The binder, a nanobody, covers a largely helical surface of Zymomonas mobilis glucokinase, where hydrophobic side chains lie among acidic and basic ones. All structures and binding effects described here are computed, not measured.

Target sequence: MEIVAIDIGGTHARFSIAEVSNGRVLSLGEETTFKTAEHASLQLAWERFGEKLGRPLPRAAAIAWAGPVHGEVLKLTNNPWVLRPATLNEKLDIDTHVLINDFGAVAHAVAHMDSSYLDHICGPDEALPSDGVITILGPGTGLGVAHLLRTEGRYFVIETEGGHIDFAPLDRLEDKILARLRERFRRVSIERIISGPGLGNIYEALAAIEGVPFSLLDDIKLWQMALEGKDNLAEAALDRFCLSLGAIAGDLALAQGATSVVIGGGVGLRIASHLPESGFRQRFVSKGRFERVMSKIPVKLITYPQPGLLGAAAAYANKYSEVE

Starting binder sequence: EVQLVESGGRLVRTGGSLRLSCAASGKRMVAYAMGWFRQAPGKEREVVAAISWGGKFTWHADFVKGRFTISRDNAKNTVYLQMNSLKPEDTAVYYCAAGSWYETLPSEYDYWGQGTQVTVSS

A model of the two together, with the target as the first chain:
């Protein structure tokens, strides 16, 4: 059956026709991208998409939304659109929909993703297990966390706010980093460390701890300096970022009973070549008596481009596949 | 895998000077504090000097005060110990170490070199 797959971010929304059958996404059509500031509502962009295609749209939608999906009214920071889930079917003139957050869409995409899009980071170089829990995390503008349970030929995605759990320091320098960040944030969530802006937070803390001046840089320039190795302070911040990413990935895997871990997000792709040479693996496995258990968990990186549309379509297929 | 490799240890006469180097490989050590330790025959390993990850803060043991200077060059991934006015008592194997902070106890350091022998003759 055909559905409209939609990936809604702050400044852009992407539309595609997807074909779904028997719990699978069979195809994704050419995407159409709209600037959200140029359309007053999702309904108007929906109508514009139908006009561009020159046909009636399918009466089914799958929506990935770059924010929380619980509540009566959904808003995003850089998006004028307001979504009301209770009236969505009526407003779009559809019979069915799924609405998931953007990182939930990533988890659904992982469930349907060919293994060629999952690059090895550390641990056993094996395919993802057919059964068990997959811990999925992705640093980006924030830190997305989800888990994926695969069992008995089915799968289930649990969307979480796991990026908002507390930062736990693991050495003396991290004790100092935490103390500095408490002066700014009071409670320091792991997202304050493991996100695009998180590199800047670490950079500023390290400058204060060493008693050296720092520049107020935008995130793009700071990330560039760190990745190129052109600035000692920025490089030190990146090293700490990778250590903390390993630590939290391991903690989440323990808490969720995971048999594998998948890293996504735009930041994940940027640091992929640095992770093997960093302290990521050491921190991932260093869980005391559970070190041997952790060493048997494969860690993979998502390389599939723009998984939001695939994930939205996959979520719809997963919810409605048993009927067909 | 991190490797710390010390070099520069040799025989020198009393009053001489020597510069030890510790090159790190396998990992950039820009976020690590570094220390120099020494161990003479029949003695326990003791801290000589330590330096913060950025190089701004240093600590030197009283028995080397004014004679030894720790420094680092993060671009070269290397830490140094400049040893002046050497005495027979300075004869020891000198070790480079790395940790999260510039501590004075060996147990606080995570990575260690193999050591380099310094011998000071009368």
């Amino acid at each position: 059956m055909e559905i409209v797959a939609i990936d809604i971010g702050g400044t852009h929304a992407r539309f595609s026709i997807a074909e779904v059958s028997n719990g699978r996404v069979l195809s994704l059509g050419e995407e159409t991208t709209f600037k959200t500031a140029e359309h007053a509502s999702l309904q108007l962009a929906w109508e514009r998409f139908g006009e561009k295609l020159g046909r009636p749209l399918p009466r089914a939608a799958a929506i990935a939304w770059a924010g929380p999906v619980h509540g009566e009214v959904l808003k995003l920071t850089n998006n004028p659109w307001v979504l009301r889930p209770a009236t969505l079917n009526e407003k779009l003139d559809i019979d069915t929909h799924v609405l998931i957050n953007d990182f939930g869409a990533v988890a659904h995409a992982v469930a349907h993703m060919d293994s060629s899009y999952l690059d090895h980071i550390c641990g056993p170089d094996e395919a993802l297990p057919s059964d068990g829990v997959i811990t999925i995390l992705g640093p980006g503008t924030g830190l997305g966390v989800a888990h994926l349970l695969r069992t008995e030929g089915r799968y289930f995605v649990i969307e979480t706010e796991g990026g908002h759990i507390d930062f736990a320091p693991l050495d003396r320098l991290e004790d100092k980093i935490l103390a500095r960040l408490r002066e700014r944030f009071r409670r320091v969530s792991i997202e304050r460390i493991i996100s695009g802006p998180g590199l800047g937070n670490i950079y500023e803390a390290l400058a204060a701890i060493e008693g050296v001046p720092f520049s107020l840089l935008d995130d793009i320039k700071l990330w560039q300096m760190a990745l190129e190795g052109k600035d000692n302070l920025a490089e030190a911040a990146l090293d700490r970022f990778c250590l903390s990413l390993g630590a939290i990935a391991g903690d989440l895997a323990l808490a969720q009973g995971a048999t594998s871990v998948v890293i996504g997000g735009g930041v994940g792709l940027r640091i992929a070549s640095h992770l093997p040479e960093s302290g990521f693996r050491q921190r991932f496995v260093s869980k005391g008596r559970f070190e041997r258990v952790m060493s048997k968990i494969p860690v993979k990186l998502i390389t599939y481009p723009q998984p939001g549309l695939l994930g939205a379509a996959a979520a719809y297929a997963n919810k409605y596949s048993e009927v067909e | 895998e991190v490797q710390l490799v010390e070099s520069g240890g040799r025989l020198v006469r009393t009053g001489g000077s020597l510069r030890l180097s510790c090159a790190a490989s396998g990992k950039r050590m820009v976020a690590y504090a570094m220390g120099w330790f020494r161990q003479a025959p029949g003695k326990e390993r003791e801290v000589v000097a330590a330096i913060s990850w950025g190089g701004k803060f240093t600590w030197h043991a009283d028995f080397v005060k004014g004679r030894f200077t720790i420094s680092r060059d993060n671009a070269k991934n290397t830490v140094y110990l400049q040893m002046n006015s050497l005495k027979p008592e300075d004869t020891a194997v000198y070790y480079c170490a790395a940790g999260s902070w510039y501590e004075t106890l060996p147990s606080e350091y995570d990575y260690w070199g193999q050591g380099t022998q310094v011998t000071v003759s009368s």

Numbering is sequential along each chain, not by an antibody scheme. Initially, binder K27 and R28 in CDR1 form salt bridges with target D239 and E235, respectively. CDR2 gathers around target E210, while CDR3 contacts target D171, R172, L173, K176 and I209. Each trial is compared with the parent sequence, the best design up to that point.

## Trial 1: K27R/V30A

Predicted binding after K27R/V30A is improved. In CDR1, K27 gives up its salt bridge with target D239, and R27 instead lies against target S278 and G279 and hydrogen-bonds to Q282. Binder A30 keeps the valine's contact with target E235 but trades A236 for D239, which its backbone hydrogen-bonds. The loop appears to reseat, with binder R28 gaining a backbone hydrogen bond to target E277. The two mutations cannot be credited separately, and both are carried forward.

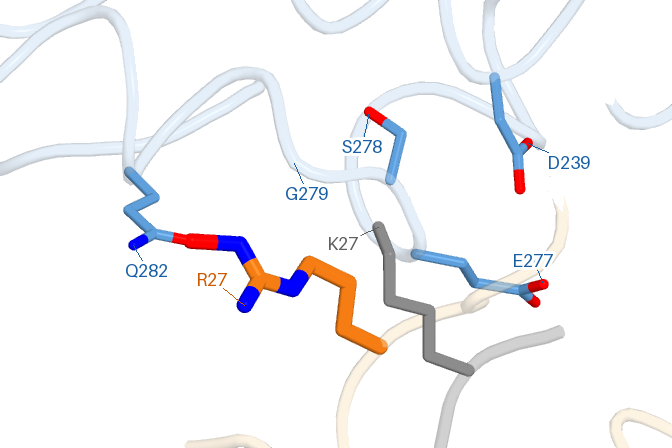
K27R with target D239, E277, S278, G279 and Q282, showing the old side chain in gray, the new in orange and target residues in blue. Throughout, dashed lines are the polar contacts of just the one model drawn; the text goes by what most predictions agree on, which may be fewer bonds.

## Trial 2: R27K/M29A

For R27K/M29A, the computed verdict is a large loss. In the parent sequence, R27 meets target S278, G279 and Q282, while M29 only grazes target D239. The variant cannot be placed reliably on the target, so its contacts do not reveal which mutation is responsible. Neither is kept.

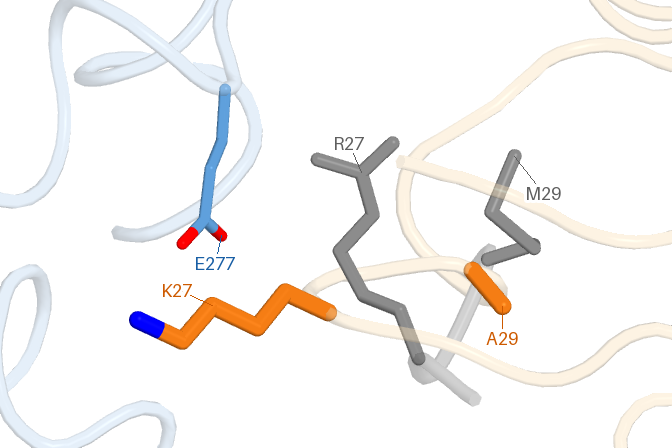
R27K/M29A near target E277, with the old binder laid onto the new pose.

## Trial 3: R27K/W101K

The R27K/W101K variant is predicted to bind much worse. Binder W101 in CDR3 rests against target R172, L173, K176 and I209. Lysine removes that broad aromatic surface and would bring positive charge near two basic residues. This is a plausible cause, but R27 changes too and no dependable pose emerges. The parent sequence stands.

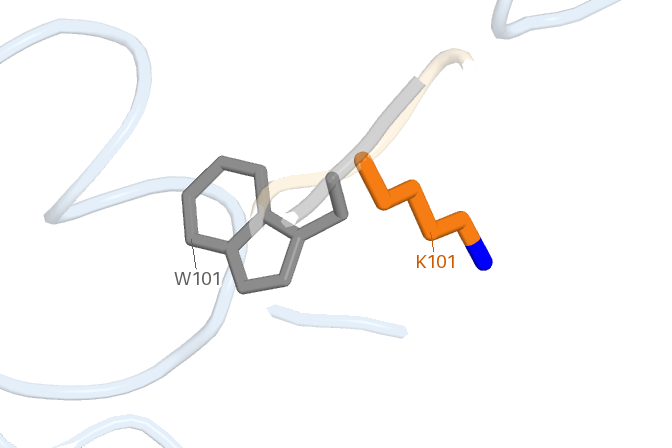
W101K, with the old binder laid onto the new pose and no target residue close enough to draw.

## Trial 4: K56F

Modelled binding after K56F deteriorates sharply. Binder K56 in CDR2 lies against target V212 in the parent sequence. Phenylalanine might seem a suitable partner for valine, yet the variant has no well-defined binding mode. The contacts do not explain the loss, and the mutation is dropped.

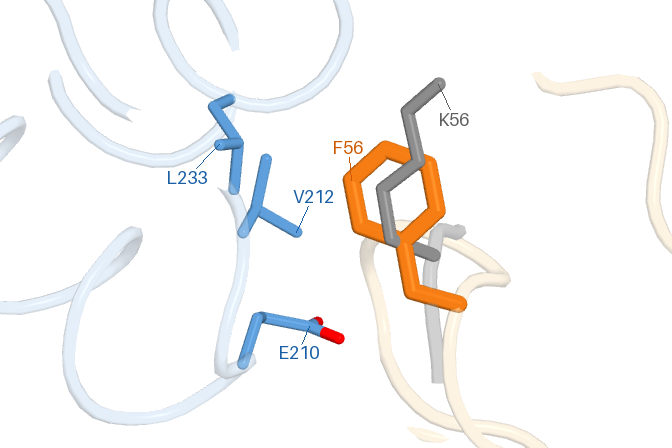
K56F with target E210, V212 and L233.

## Trial 5: K56G

Predicted binding after K56G is improved. The lysine's packing against target V212 gives way to marginal contact with E210 and V212, while binder R28 gains contact with target H274. The lysine side chain therefore seems dispensable, and glycine's backbone freedom may help CDR2 turn beside E210. K56G joins the parent sequence.

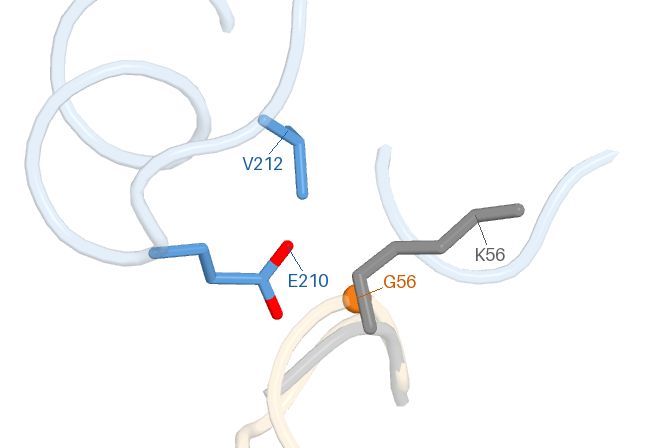
K56G with target E210 and V212.

## Trial 6: R28H

For R28H, the computed verdict is a large loss. Binder R28 lies against target H274 and E277 and pairs its backbone with that of E277. Histidine could in principle keep the backbone bond, so arginine's reach or its charge on this acidic stretch may be what matters. The variant's placement is uncertain, and R28 stays.

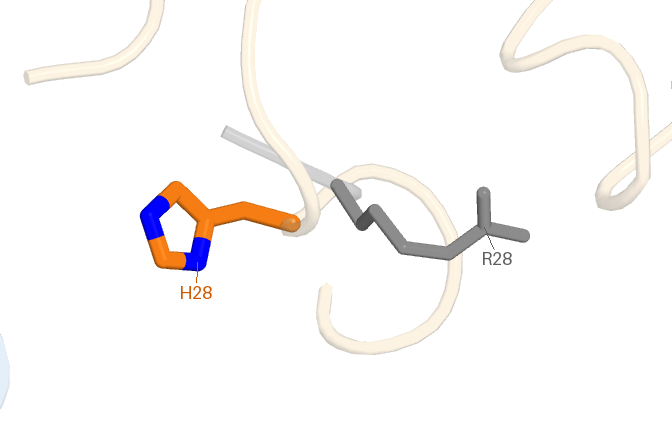
R28H, with the old binder superimposed on the new pose and no target residue near enough to show.

## Trial 7: A31S

The A31S variant is predicted to bind about as well as the parent sequence. Binder A31 touches target D239 and R240, with a backbone hydrogen bond to R240. Serine hydrogen-bonds to both through its backbone and its hydroxyl, and also touches target A236. Elsewhere, binder R27 gains a salt bridge with target D239 but leaves S278, and binder R28 loses its contact with target H274 and its backbone bond to E277. Gains and losses may cancel, and A31S is not carried forward.

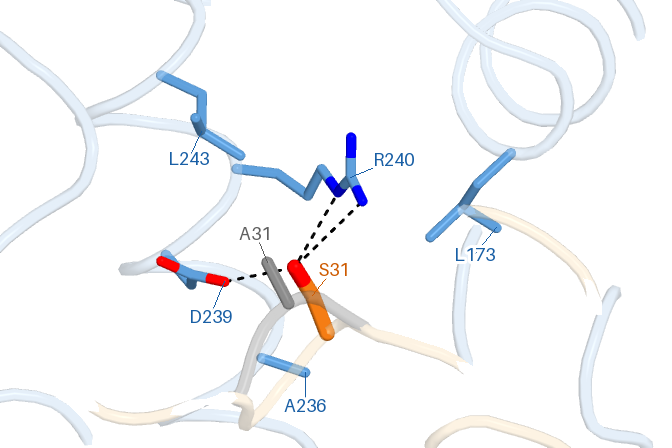
A31S with target L173, A236, D239, R240 and L243.

## Trial 8: A31N

Modelled binding after A31N deteriorates markedly. Alanine sits directly against the target helix bearing D239 and R240, whereas the asparagine variant yields no trustworthy pose. Since polar serine is tolerated, size is a likelier obstacle than polarity. The mutation is discarded.

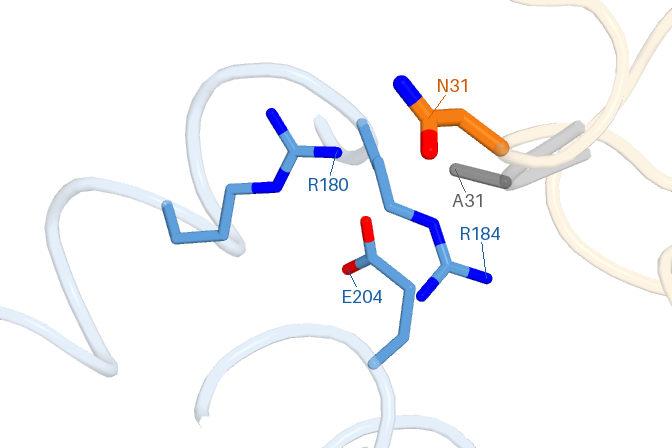
A31N near target R180, R184 and E204, with the old binder laid onto the new pose.

## Trial 9: M29Y

Predicted binding after M29Y is greatly reduced. Binder M29 makes only glancing contact with target D239, and the variant's contacts cannot be assigned, so the interface offers little explanation. Methionine may support the shape of CDR1, which would also fit the loss with R27K/M29A. M29 is retained.

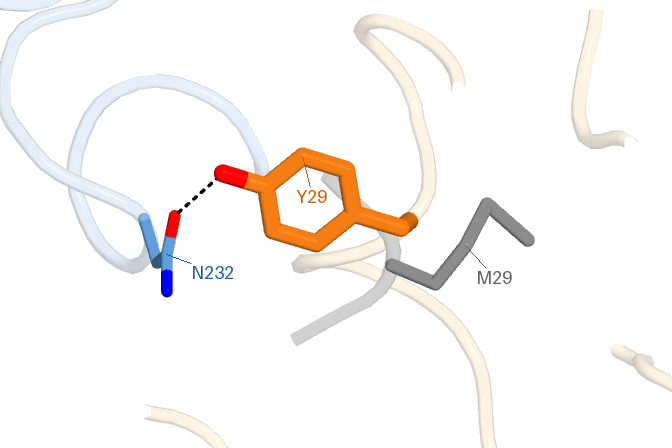
M29Y near target N232, with the old binder superimposed on the new pose.

## Trial 10: S52W

For S52W, the computed verdict is a large loss. Binder S52 in CDR2 touches and hydrogen-bonds to target E210. Tryptophan replaces its hydroxyl with a rigid double ring that may disrupt the loop's fit around this carboxylate, although no reliable complex is available to confirm it. The parent sequence is unchanged.

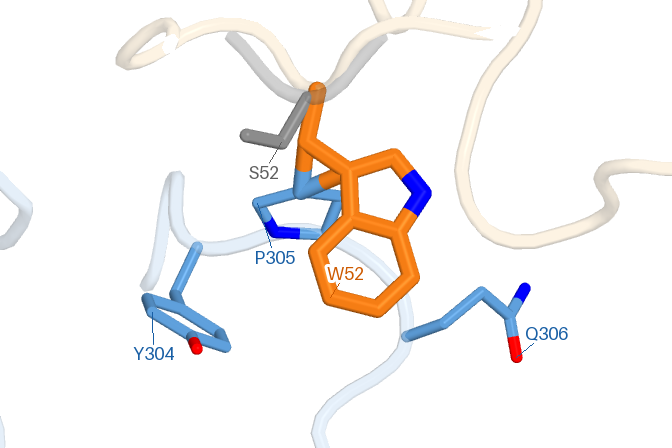
S52W near target Y304, P305 and Q306, with the old binder laid onto the new pose.

## Trial 11: A31G

The A31G variant is predicted to bind much better. Glycine gives up alanine's packing against target D239 and R240, but its backbone now hydrogen-bonds to D239 as well as R240. Binder Y32 gains contact with target L243, and binder W53 hydrogen-bonds to the backbone of target L206. Backbone bonds from binder A30 to target D239 and from binder G55 to target E210 are lost. Removing the methyl group may let CDR1 settle more favorably against the helix. A31G enters the parent sequence.

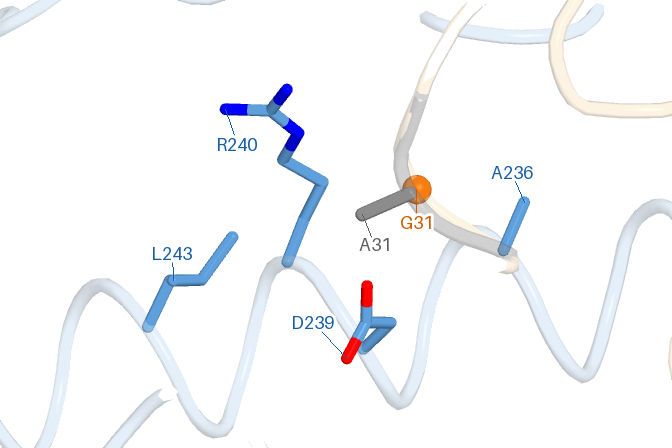
A31G with target A236, D239, R240 and L243.

## Trial 12: W53Y

Modelled binding after W53Y deteriorates severely. Binder W53 nestles among target L173, L206, I209, E210 and A236, hydrogen-bonding to E210 and the L206 backbone. Tyrosine is also aromatic, but its smaller ring and differently placed donor probably cannot reproduce this fit. The variant finds no convincing position on the target, and W53 stays.

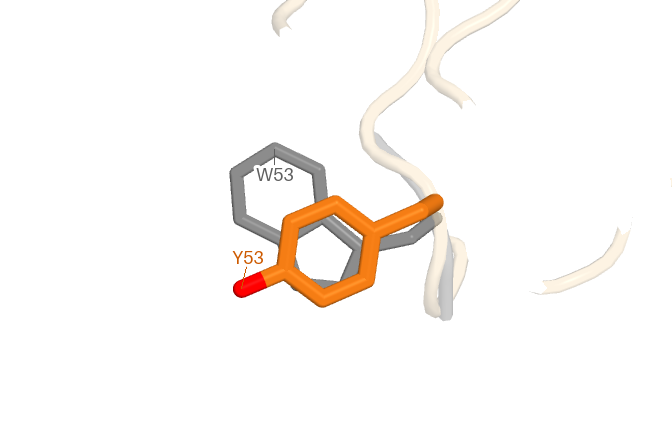
W53Y, with the old binder laid onto the new pose and no target residue within drawing range.

## Trial 13: S52K/G56W

Predicted binding after S52K/G56W is essentially unchanged. Binder K52 still touches target E210 but exchanges serine's hydrogen bond for one to the backbone of target I209. Binder W56 keeps glycine's backbone bond to E210 and adds packing against target E210 and V212. Among other shifts, binder E1 gains a salt bridge with target R281, and binder R27 loses contact with target G279. Bulk alone thus seems not to explain the losses with S52W and K56F, although the present mutations may compensate for each other. Neither is carried forward.

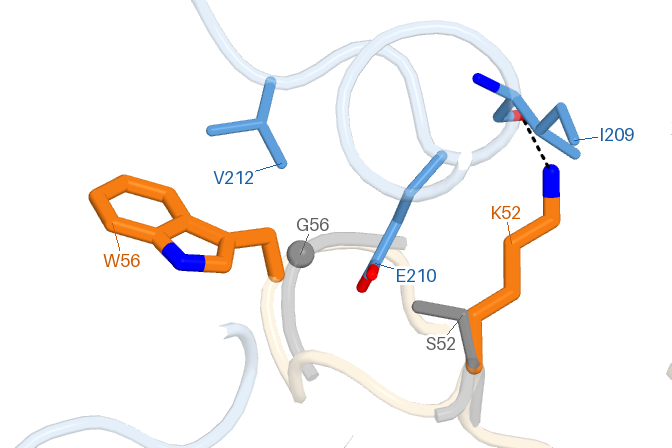
S52K/G56W with target I209, E210 and V212.

## Trial 14: A30H/G31M

For A30H/G31M, the computed verdict is a large loss. Binder A30 rests against target E235, and the backbone of binder G31 hydrogen-bonds to target D239 and R240. The variant has no credible pose. Larger side chains probably crowd the helix, as inferred for A31N, but their individual effects are unresolved. Both mutations are dropped.

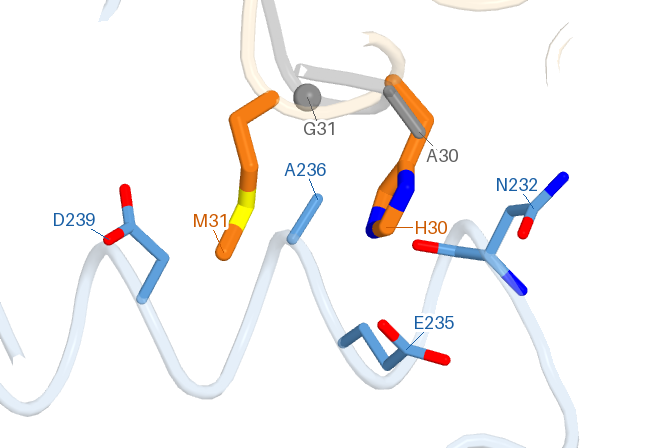
A30H/G31M near target N232, E235, A236 and D239, with the old binder superimposed on the new pose.

## The best design and the target's preferences

The best design carries K27R/V30A/A31G/K56G. It is predicted to bind far better than the starting sequence, through a confidently modelled interface.

Final binder sequence: EVQLVESGGRLVRTGGSLRLSCAASGRRMAGYAMGWFRQAPGKEREVVAAISWGGGFTWHADFVKGRFTISRDNAKNTVYLQMNSLKPEDTAVYYCAAGSWYETLPSEYDYWGQGTQVTVSS

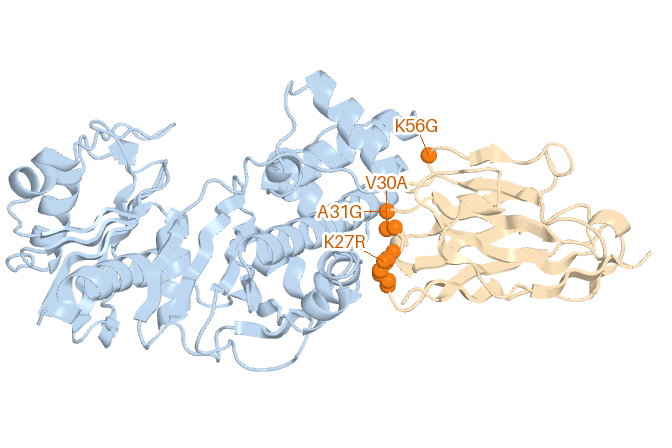
The whole final complex, with the target in pale blue, the binder in pale orange and side chains that differ from the start as orange spheres.

The predictions favor tryptophan at binder positions 53 and 101, covering the hydrophobic patch around target L173 and I209, although only W53 is tested alone. Beside this patch, target E210 takes hydrogen bonds from binder S52, W53 and the backbones of G54 and G56, and binder E103 pairs with target R172. Binder framework residues R72, N74 and A75 add untested contacts around target N232 and E235.

In CDR1, the predictions favor long, basic arginines at 27 and 28, reaching target E277 to G279, and small residues against the helix from target E235 to L243. Glycine does best at 31, while the support for A30 is shared with R27. In CDR2, glycine is preferred to lysine at 56, and extra packing from S52K/G56W brings no expected advantage. The predictions argue against side chains larger than serine at 31, histidine at 28, tryptophan at 52, tyrosine at 53 and phenylalanine at 56. They also disfavor replacing M29, despite its minimal contact with the target.